The target was a DUF3558 domain-containing protein from Saccharothrix. Its binding site was a largely uncharged strand surface edged by loops carrying charged side chains, and the starting design was an 83-residue minibinder.

Target sequence: MLLSTGRSAALLCLPLLWVSACTTAPASPATPSSSSGPAPWVSVTQQAETVRPEELATDRPKRIAADADVCALLTEQEITAATGAPFARTGRPVPGTLCLWQLGDAVDDRGTPIEVLTLTSGLSGGWLGEEQGVVGGYPTRRRVGDGLCILKVGLRRPDAPTDKVVLTVSLGVTDKSSDPCPATQTLTETALSRVPGA

Starting binder sequence: MKTLEELAEQFMEELLHQHIVIEVKYEDDEDVDEYIDNLGEALEEALEEYNKENPDEKRTSYLLSRVNKEKKTILFEIFALEL

Folding the sequences together gives this model.
């Protein structure tokens, strides 16, 4: 009785078969992203989730006009004062929608500026970030990367899917000993103060 | 690293968000500069196809990258904004 039950080995074979099915787990704990090839882009999809319009609700809606030049929301002097950069040089890689300031002369090996401030206005679909907050009485989402601070501000609930209702300020720096977020917040407050009421 | 077809599919899903932040890990034997160039080209190609299919809602792209050699990561900011 005991030999047939305990020695049936069916339990041992089942655990071995399950171990084979579970071998997919062994590599995972120590190497969350060891496969640098095909996998990284799947995780990006979750960063791009659709924002809910109610998250943008406010008592004091603001509106960026369709023909507004968002570079007018900040001056080069305000940017250098907040960031400590030696100068800020304005560029308009997407006229009317994306403003970019090169901060100083630092470039990478490709000649690309590596200390950069961007300011854009965008649709509600760009409303994401891990940290919730408030800036100037407006709801914000903040994402902190390696030398990167991104602050998104909800201006109003959209009436149409094409409404530009998110103001985004992004600051990238190379000095890892300084936090870019305080300057990002200061510049966001300044830009936001210049966006008219709806 | 993804094929051009895989990049195009992912890029099409991400265009709805207009400002996309992606972090990619790389290995020491990978050519980071070539990867960044190939990504830039793939984004331009995908956007050209999008604009053909959406002539009333054309977009343009802009790519920023930041390499961290200590962490072996590339942090991308991808802008896909209305003209």
């Amino acid at each position: 009785m005991l030999l047939s039950t305990g020695r049936s080995a069916a339990l041992l074979c089942l655990p071995l078969l399950w171990v084979s099915a579970c071998t997919t787990a062994p590599a995972s704990p120590a190497t969350p992203s060891s496969s640098s090839g095909p996998a990284p882009w799947v995780s990006v999809t979750q960063q791009a989730e659709t924002v809910r319009p109610e998250e943008l609700a406010t008592d004091r809606p603001k509106r960026i006009a369709a023909d507004a030049d968002v570079c007018a929301l900040l001056t080069e002097q305000e940017i250098t004062a907040a960031t400590g950069a030696p100068f800020a040089r304005t560029g308009r890689p997407v006229p009317g929608t994306l403003c970019l300031w090169q901060l100083g002369d630092a470039v990478d090996d490709r000649g690309t500026p590596i200390e950069v401030l961007t300011l854009t206005s965008g649709l509600s679909g760009g409303w994401l970030g891990e940290e919730q907050g408030v800036v100037g009485g407006y709801p914000t989402r903040r994402r902190v990367g390696d030398g990167l601070c991104i602050l998104k501000v909800g201006l109003r609930r959209p009436d149409a899917p094409t409404d530009k209702v998110v103001l985004t300020v992004s600051l990238g720096v190379t000095d890892k000993s300084s936090d870019p977020c305080p300057a990002t917040q200061t510049l966001t407050e300044t830009a936001l103060s210049r966006v008219p009421g709806a | 690293m993804k094929t051009l077809e895989e990049l195009a599919e992912q890029f099409m899903e991400e265009l709805l968000h207009q400002h996309i932040v992606i972090e990619v890990k790389y290995e020491d034997d990978e050519d980071v500069d070539e990867y960044i160039d190939n990504l830039g080209e793939a984004l331009e190609e995908a956007l050209e196809e999008y604009n053909k299919e959406n002539p009333d809602e054309k977009r343009t792209s802009y790519l920023l990258s930041r390499v961290n050699k200590e962490k072996k990561t590339i942090l991308f900011e991808i802008f896909a904004l209305e003209l």

All structures and binding outcomes were computed rather than measured. Substitutions were made only in the binder, each trial building on the current lead, initially the starting design.

## Trial 1: Q18D+E57M

Binder loop residue Gln18 lay against target Leu123 and hydrogen-bonded to its backbone, while Glu57 had no consistent contact. Relative to the starting design, Q18D+E57M was predicted to bind better, and it became the current lead.

In a shifted pose, Asp18 kept the hydrogen bond and met target Gly122, while Met57 grazed target Thr162. The shorter aspartate may have fitted this edge more closely, although neither substitution was isolated.

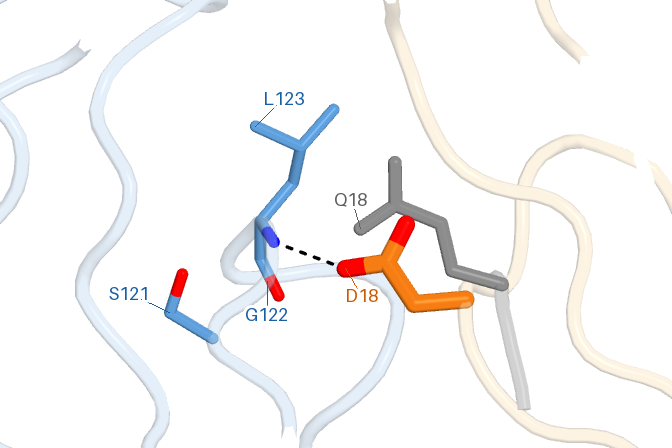
Q18D near target Gly122 and Leu123, with the old side chain gray (overlaid on the new pose), the new one orange and target residues blue. Each close-up shows one of several predicted models, with close polar atoms joined by dashes; the description keeps to bonds found in a majority of the models.

## Trial 2: R59F+E77Q

On the binder's strands, Arg59 brushed target Leu123 and Glu77 hydrogen-bonded to target Ser170. With R59F+E77Q, the modelled complex seemed more tightly bound, and both were carried forward.

Phe59 made no lasting contact, Gln77 rested on target Leu148, and binder Asp18 gained a salt bridge to target Lys152. A neutral amide may have been easier than a carboxylate to bury beside leucine, but the pair shared the credit.

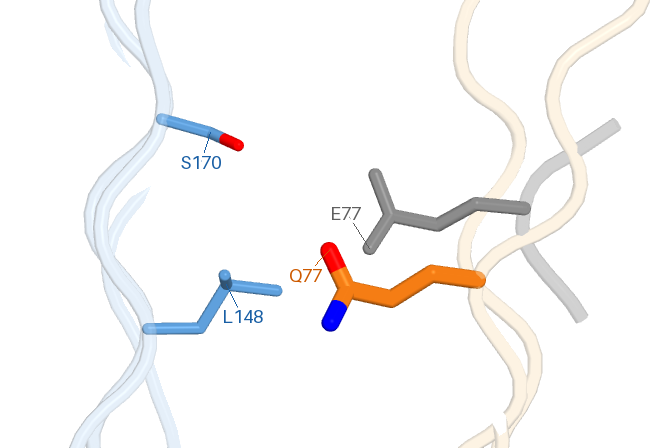
E77Q beside target Leu148 and Ser170.

## Trial 3: D18E

Binder Asp18 formed the salt bridge to target Lys152. Lengthening it with D18E neither helped nor hurt predicted binding, so the current lead stood.

Glu18 instead lay against target Gly122 and Leu123 and hydrogen-bonded to the latter's backbone. These contacts apparently compensated for the lost bridge.

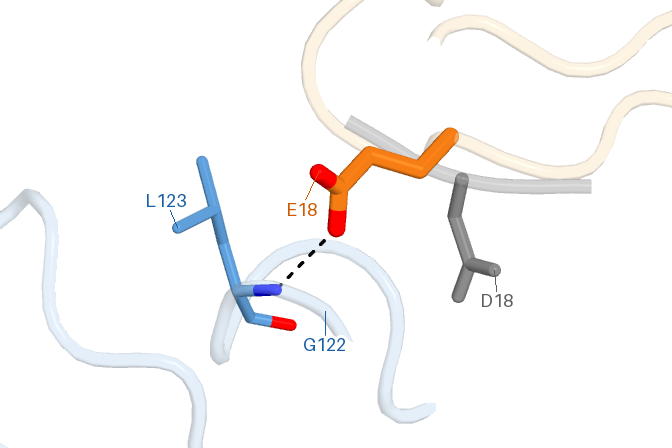
D18E near target Gly122 and Leu123, with the old binder overlaid on the new pose.

## Trial 4: L16D+H17Q+L83I

Binder His17 rested on target Gly125, while Leu16 and the terminal Leu83 had no regular partners. The L16D+H17Q+L83I variant was about level with the current lead in computed binding and was not adopted.

Asp16 skimmed target Leu123, Gly125 and Gly126, Gln17 met target Leu128, and Ile83 stayed clear. The effects may have been small or may have cancelled.

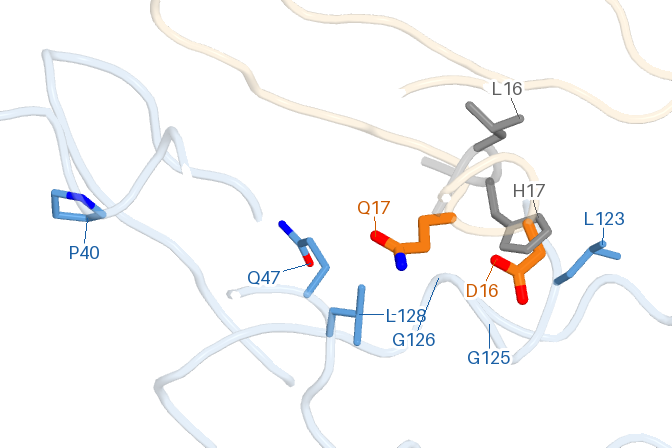
H17Q and L16D near target Leu123, Gly125, Gly126 and Leu128.

## Trial 5: E14S+S65T+R66Y

Binder Arg66, on the second strand, hydrogen-bonded to the backbone of target Asp146 and Val173, whereas Glu14 and Ser65 made only glancing contacts. Predicted binding with E14S+S65T+R66Y worsened sharply, and the variant was dropped.

Tyr66 only grazed target Ile114 and Val116, and Ser14 and Thr65 had no steady partners. Tyrosine lacks arginine's multiple hydrogen-bond donors, making position 66 the likeliest cause.

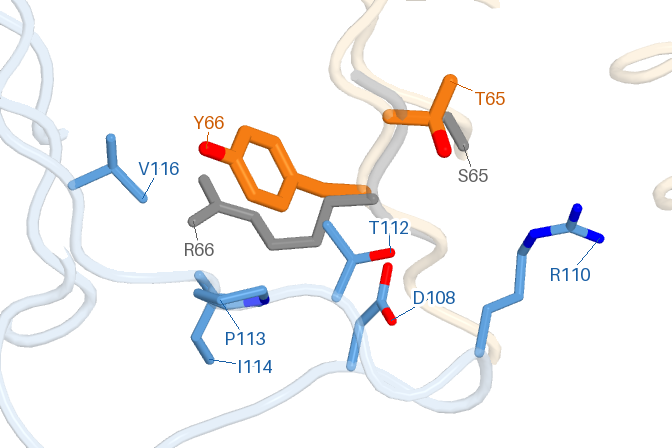
R66Y and S65T near target Thr112, Ile114 and Val116, with the old binder overlaid on the new pose.

## Trial 6: H17Q+S61P

Binder His17 contacted target Gly125, and Ser61 sat in the second strand without a regular target partner. Relative to the current lead, H17Q+S61P was expected to bind worse and was discarded.

The binder adopted a different pose, with Gln17 hydrogen-bonded to the backbone of target Leu123 and Gly125. Pro61 made no stable contact, but proline lacks a backbone NH and may have distorted the binding strand.

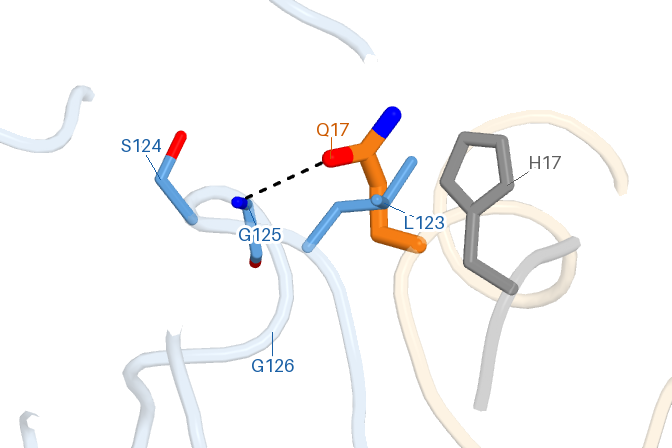
H17Q near target Leu123 and Gly125, with the old binder overlaid on the new pose.

## Trial 7: H17Q+I20V

Binder His17 again started on target Gly125, while Ile20, in the first strand, had no steady target contact. With H17Q+I20V, the predicted complex seemed more loosely bound, leaving the current lead unchanged.

Gln17 touched target Ala48 and Gly125, and Val20 stayed off the target. Binder Asp18 traded its bridge to target Lys152 for a backbone hydrogen bond, but a similar exchange had been neutral with D18E, so the contacts did not clearly explain the decline.

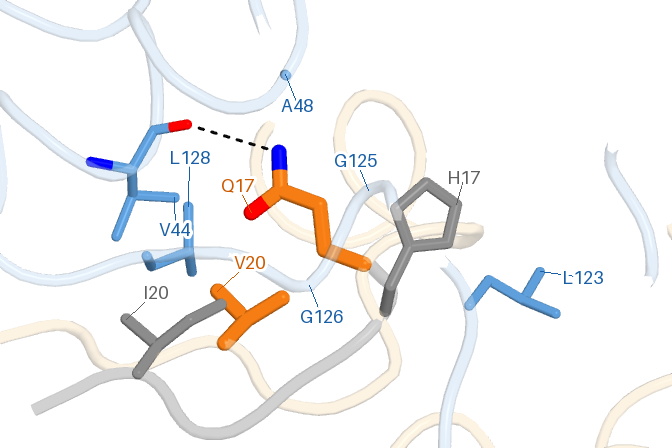
H17Q and I20V with target Ala48, Leu123 and Gly125.

## Trial 8: D18A+E53V

Binder Asp18 paired with target Lys152, and the helical Glu53 had no consistent contact. Binding was modelled for D18A+E53V, which weakened it, and the pair was rejected.

Neither new residue engaged the target. Alanine offered neither a charge nor a side-chain hydrogen bond, the probable cost, although E53V may have contributed.

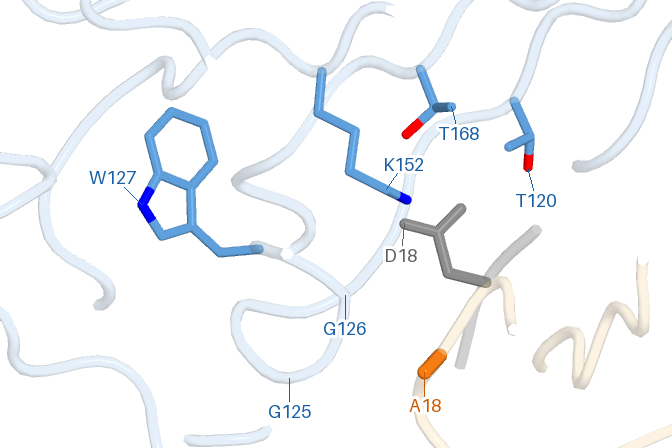
D18A with target Thr120, Lys152 and Thr168.

## Trial 9: D37N+Y62F+R66E

Binder Asp37 formed a salt bridge with target Arg110, Tyr62 covered target Pro93, Leu98 and Leu100, and Arg66 bonded to the backbone of target Asp146 and Val173. The D37N+Y62F+R66E variant was far inferior to the current lead in predicted binding and was set aside.

No reliable binding arrangement emerged, so new contacts could not be assigned. Plausibly, Asn37 gave up a charge pair while Glu66 brought negative charge toward target Asp146 and backbone oxygens. The role of the lost tyrosine hydroxyl was unresolved.

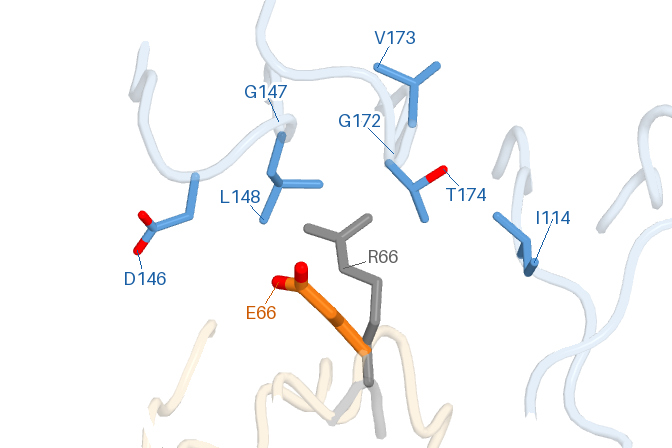
R66E near target Asp146 and Val173, with the variant overlaid on the earlier design's pose.

## Trial 10: E30R+L64A

Binder Leu64, on the second strand, packed against target Leu100, while loop residue Glu30 had no regular partner. Computed binding with E30R+L64A deteriorated greatly, and neither was kept.

The binder took a different pose in which neither new residue held a target contact. Alanine was probably too short to maintain the hydrophobic packing, though the charge reversal was not tested separately.

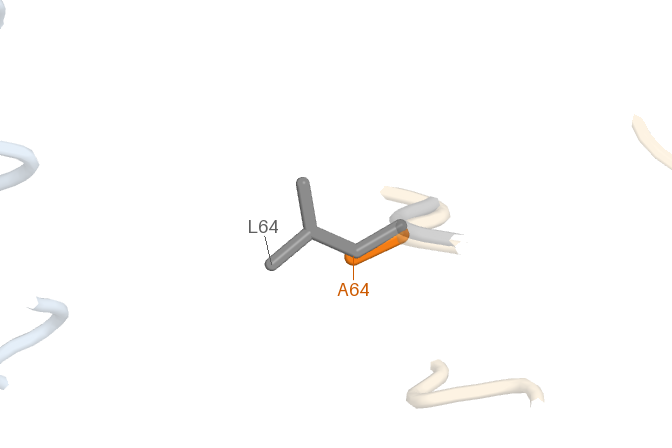
L64A, with the old binder overlaid on the new pose and no target residue close enough to draw.

## Trial 11: D18Q+F59R+Q77E

Binder Asp18 bridged to target Lys152, Gln77 lay on target Leu148, and Phe59 had no steady contact. Relative to the current lead, restoring the starting residues with D18Q+F59R+Q77E was predicted to weaken binding, so they were not reinstated.

Gln18 and Glu77 regained hydrogen bonds to the target's Leu123 backbone and Ser170, respectively, while Arg59 stayed unengaged. Binder Arg66 also lost its bond to target Val173. The result supported the three earlier substitutions as a group.

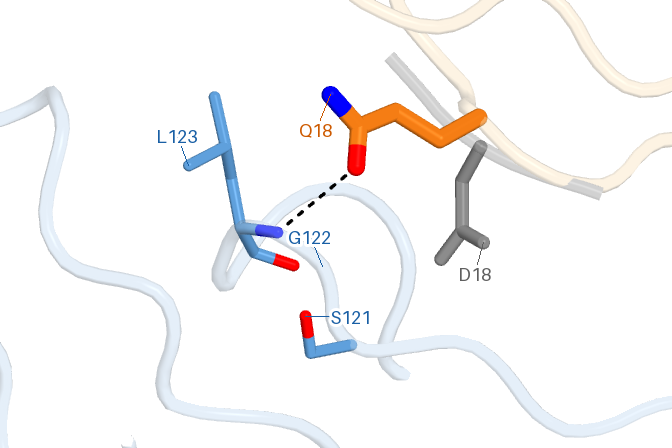
D18Q near target Gly122 and Leu123, with the old binder overlaid on the new pose.

## Trial 12: H17Q+E23K+E82L

Binder His17 touched target Gly125, Glu23 sat near the like-charged target Asp146, and Glu82 brushed several target residues, including Thr162 and Lys164. With H17Q+E23K+E82L, the modelled complex seemed more tightly bound, and this became the current lead.

Lys23 formed a salt bridge with target Asp146, taking over from binder Lys71. Leu82 packed against target Thr162, and Gln17 against target Leu128. Turning repulsion into attraction was the most plausible benefit, especially as no earlier H17Q combination had helped.

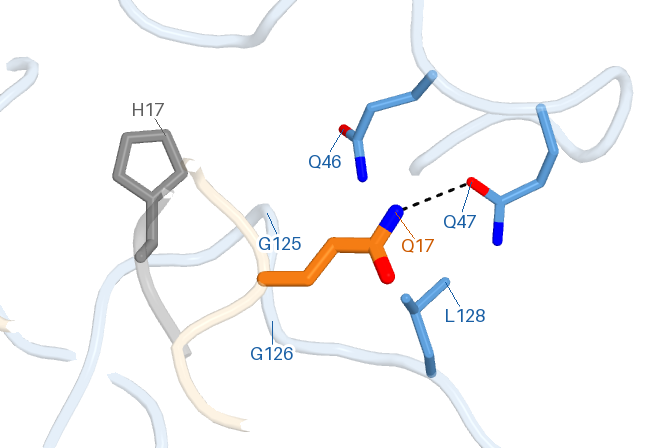
H17Q near target Gly125 and Leu128, with the old binder overlaid on the new pose.

## Trial 13: D18G+Y50L+L75I

Binder Asp18 contacted target Gly122 and Lys152, Leu75 rested on target Asp146, and Tyr50 had no regular partner. Binding was modelled for D18G+Y50L+L75I, which reduced it, and the current lead stood.

Ile75 preserved its contact and Leu50 stayed clear, but Gly18 lost both partners. As with alanine, the absence of a polar side chain at position 18 was the likely cost.

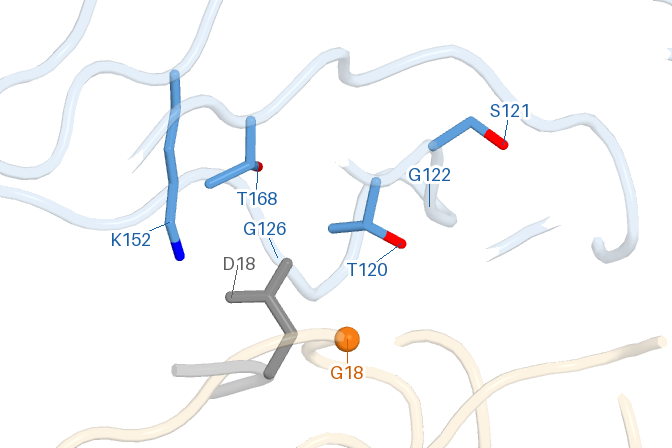
D18G with target Gly122, Lys152 and Thr168.

## Trial 14: K23R+F79R

Binder Lys23 paired with target Asp146, and Phe79, on the third strand, covered target Leu98 and Thr118. The K23R+F79R variant was far inferior to the current lead in computed binding and was discarded.

Arg23 kept the salt bridge. Arg79 hydrogen-bonded to target Thr118 and touched Thr120 but left Leu98, and binder Leu64 came off target Leu100. Placing a charge in this hydrophobic patch probably cost more than the hydrogen bond returned.

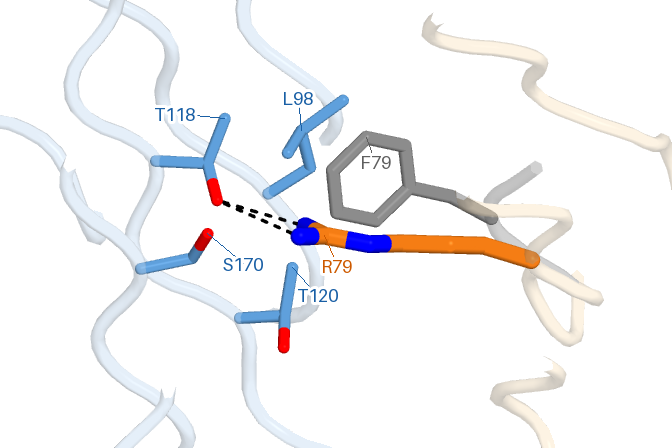
F79R beside target Leu98, Thr118 and Thr120.

## Trial 15: L16D

Binder loop residue Leu16 by now shared a backbone-to-backbone hydrogen bond with target Gly126. Predicted binding with L16D improved, and it was retained.

Asp16 kept that bond, and in the shifted pose binder Asp18 gained a hydrogen bond to target Thr168. The benefit may therefore have come indirectly, through the loop's positioning. L16D had brought no net gain in trial 4, suggesting that its value depended on the surrounding sequence.

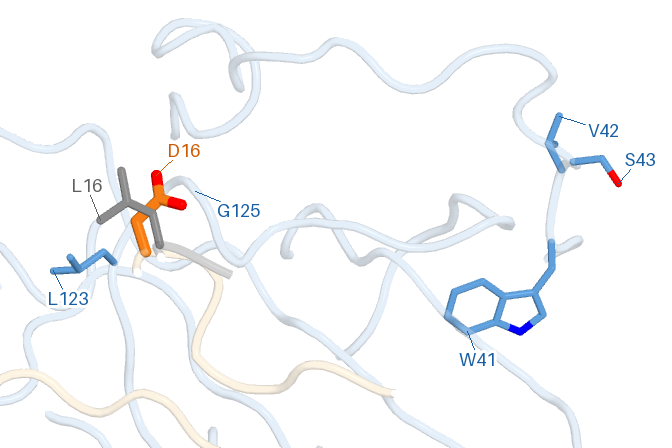
L16D near target Trp41, Leu123 and Gly125.

## Final design and target preferences

The best design carried L16D+H17Q+Q18D+E23K+E57M+R59F+E77Q+E82L. It had a confidently modelled interface and was predicted to bind far better than the starting design.

Final binder sequence: MKTLEELAEQFMEELDQDHIVIKVKYEDDEDVDEYIDNLGEALEEALEEYNKENPDMKFTSYLLSRVNKEKKTILFQIFALLL

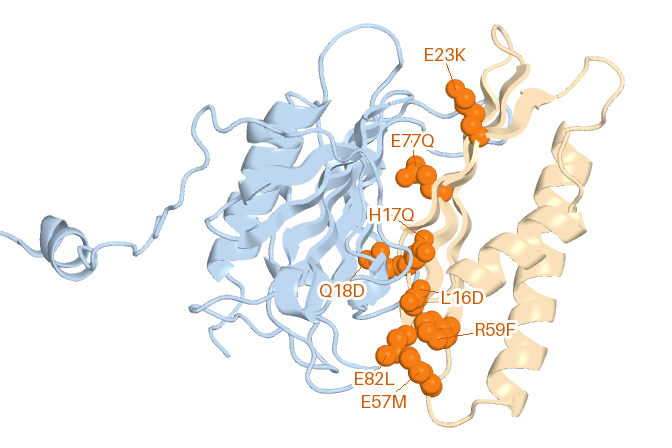
The final complex, with the target pale blue, the binder pale orange and side chains that differ from the start as orange spheres.

The predictions favored a hydrophobic strand face, with binder Tyr62, Leu64, Phe79 and Leu81 covering the patch around target Leu98 and Leu100, and neutral Gln77 beside target Leu148. Around it, they favored complementary polar groups: Arg66 for the backbone of target Asp146 and Val173, a positive residue at binder position 23 for Asp146, and Asp33 and Asp37 for target Arg110. In the binder loop, they favored aspartate at 16 and an acid at 18, where aspartate reached target Lys152 and Thr168.

Most of these preferences were inferred from combined substitutions. With that limit, the predictions argued against shrinking Leu64, charging position 79, replacing Arg66 with tyrosine or glutamate, putting proline in the second strand, and reducing position 18 to alanine or glycine.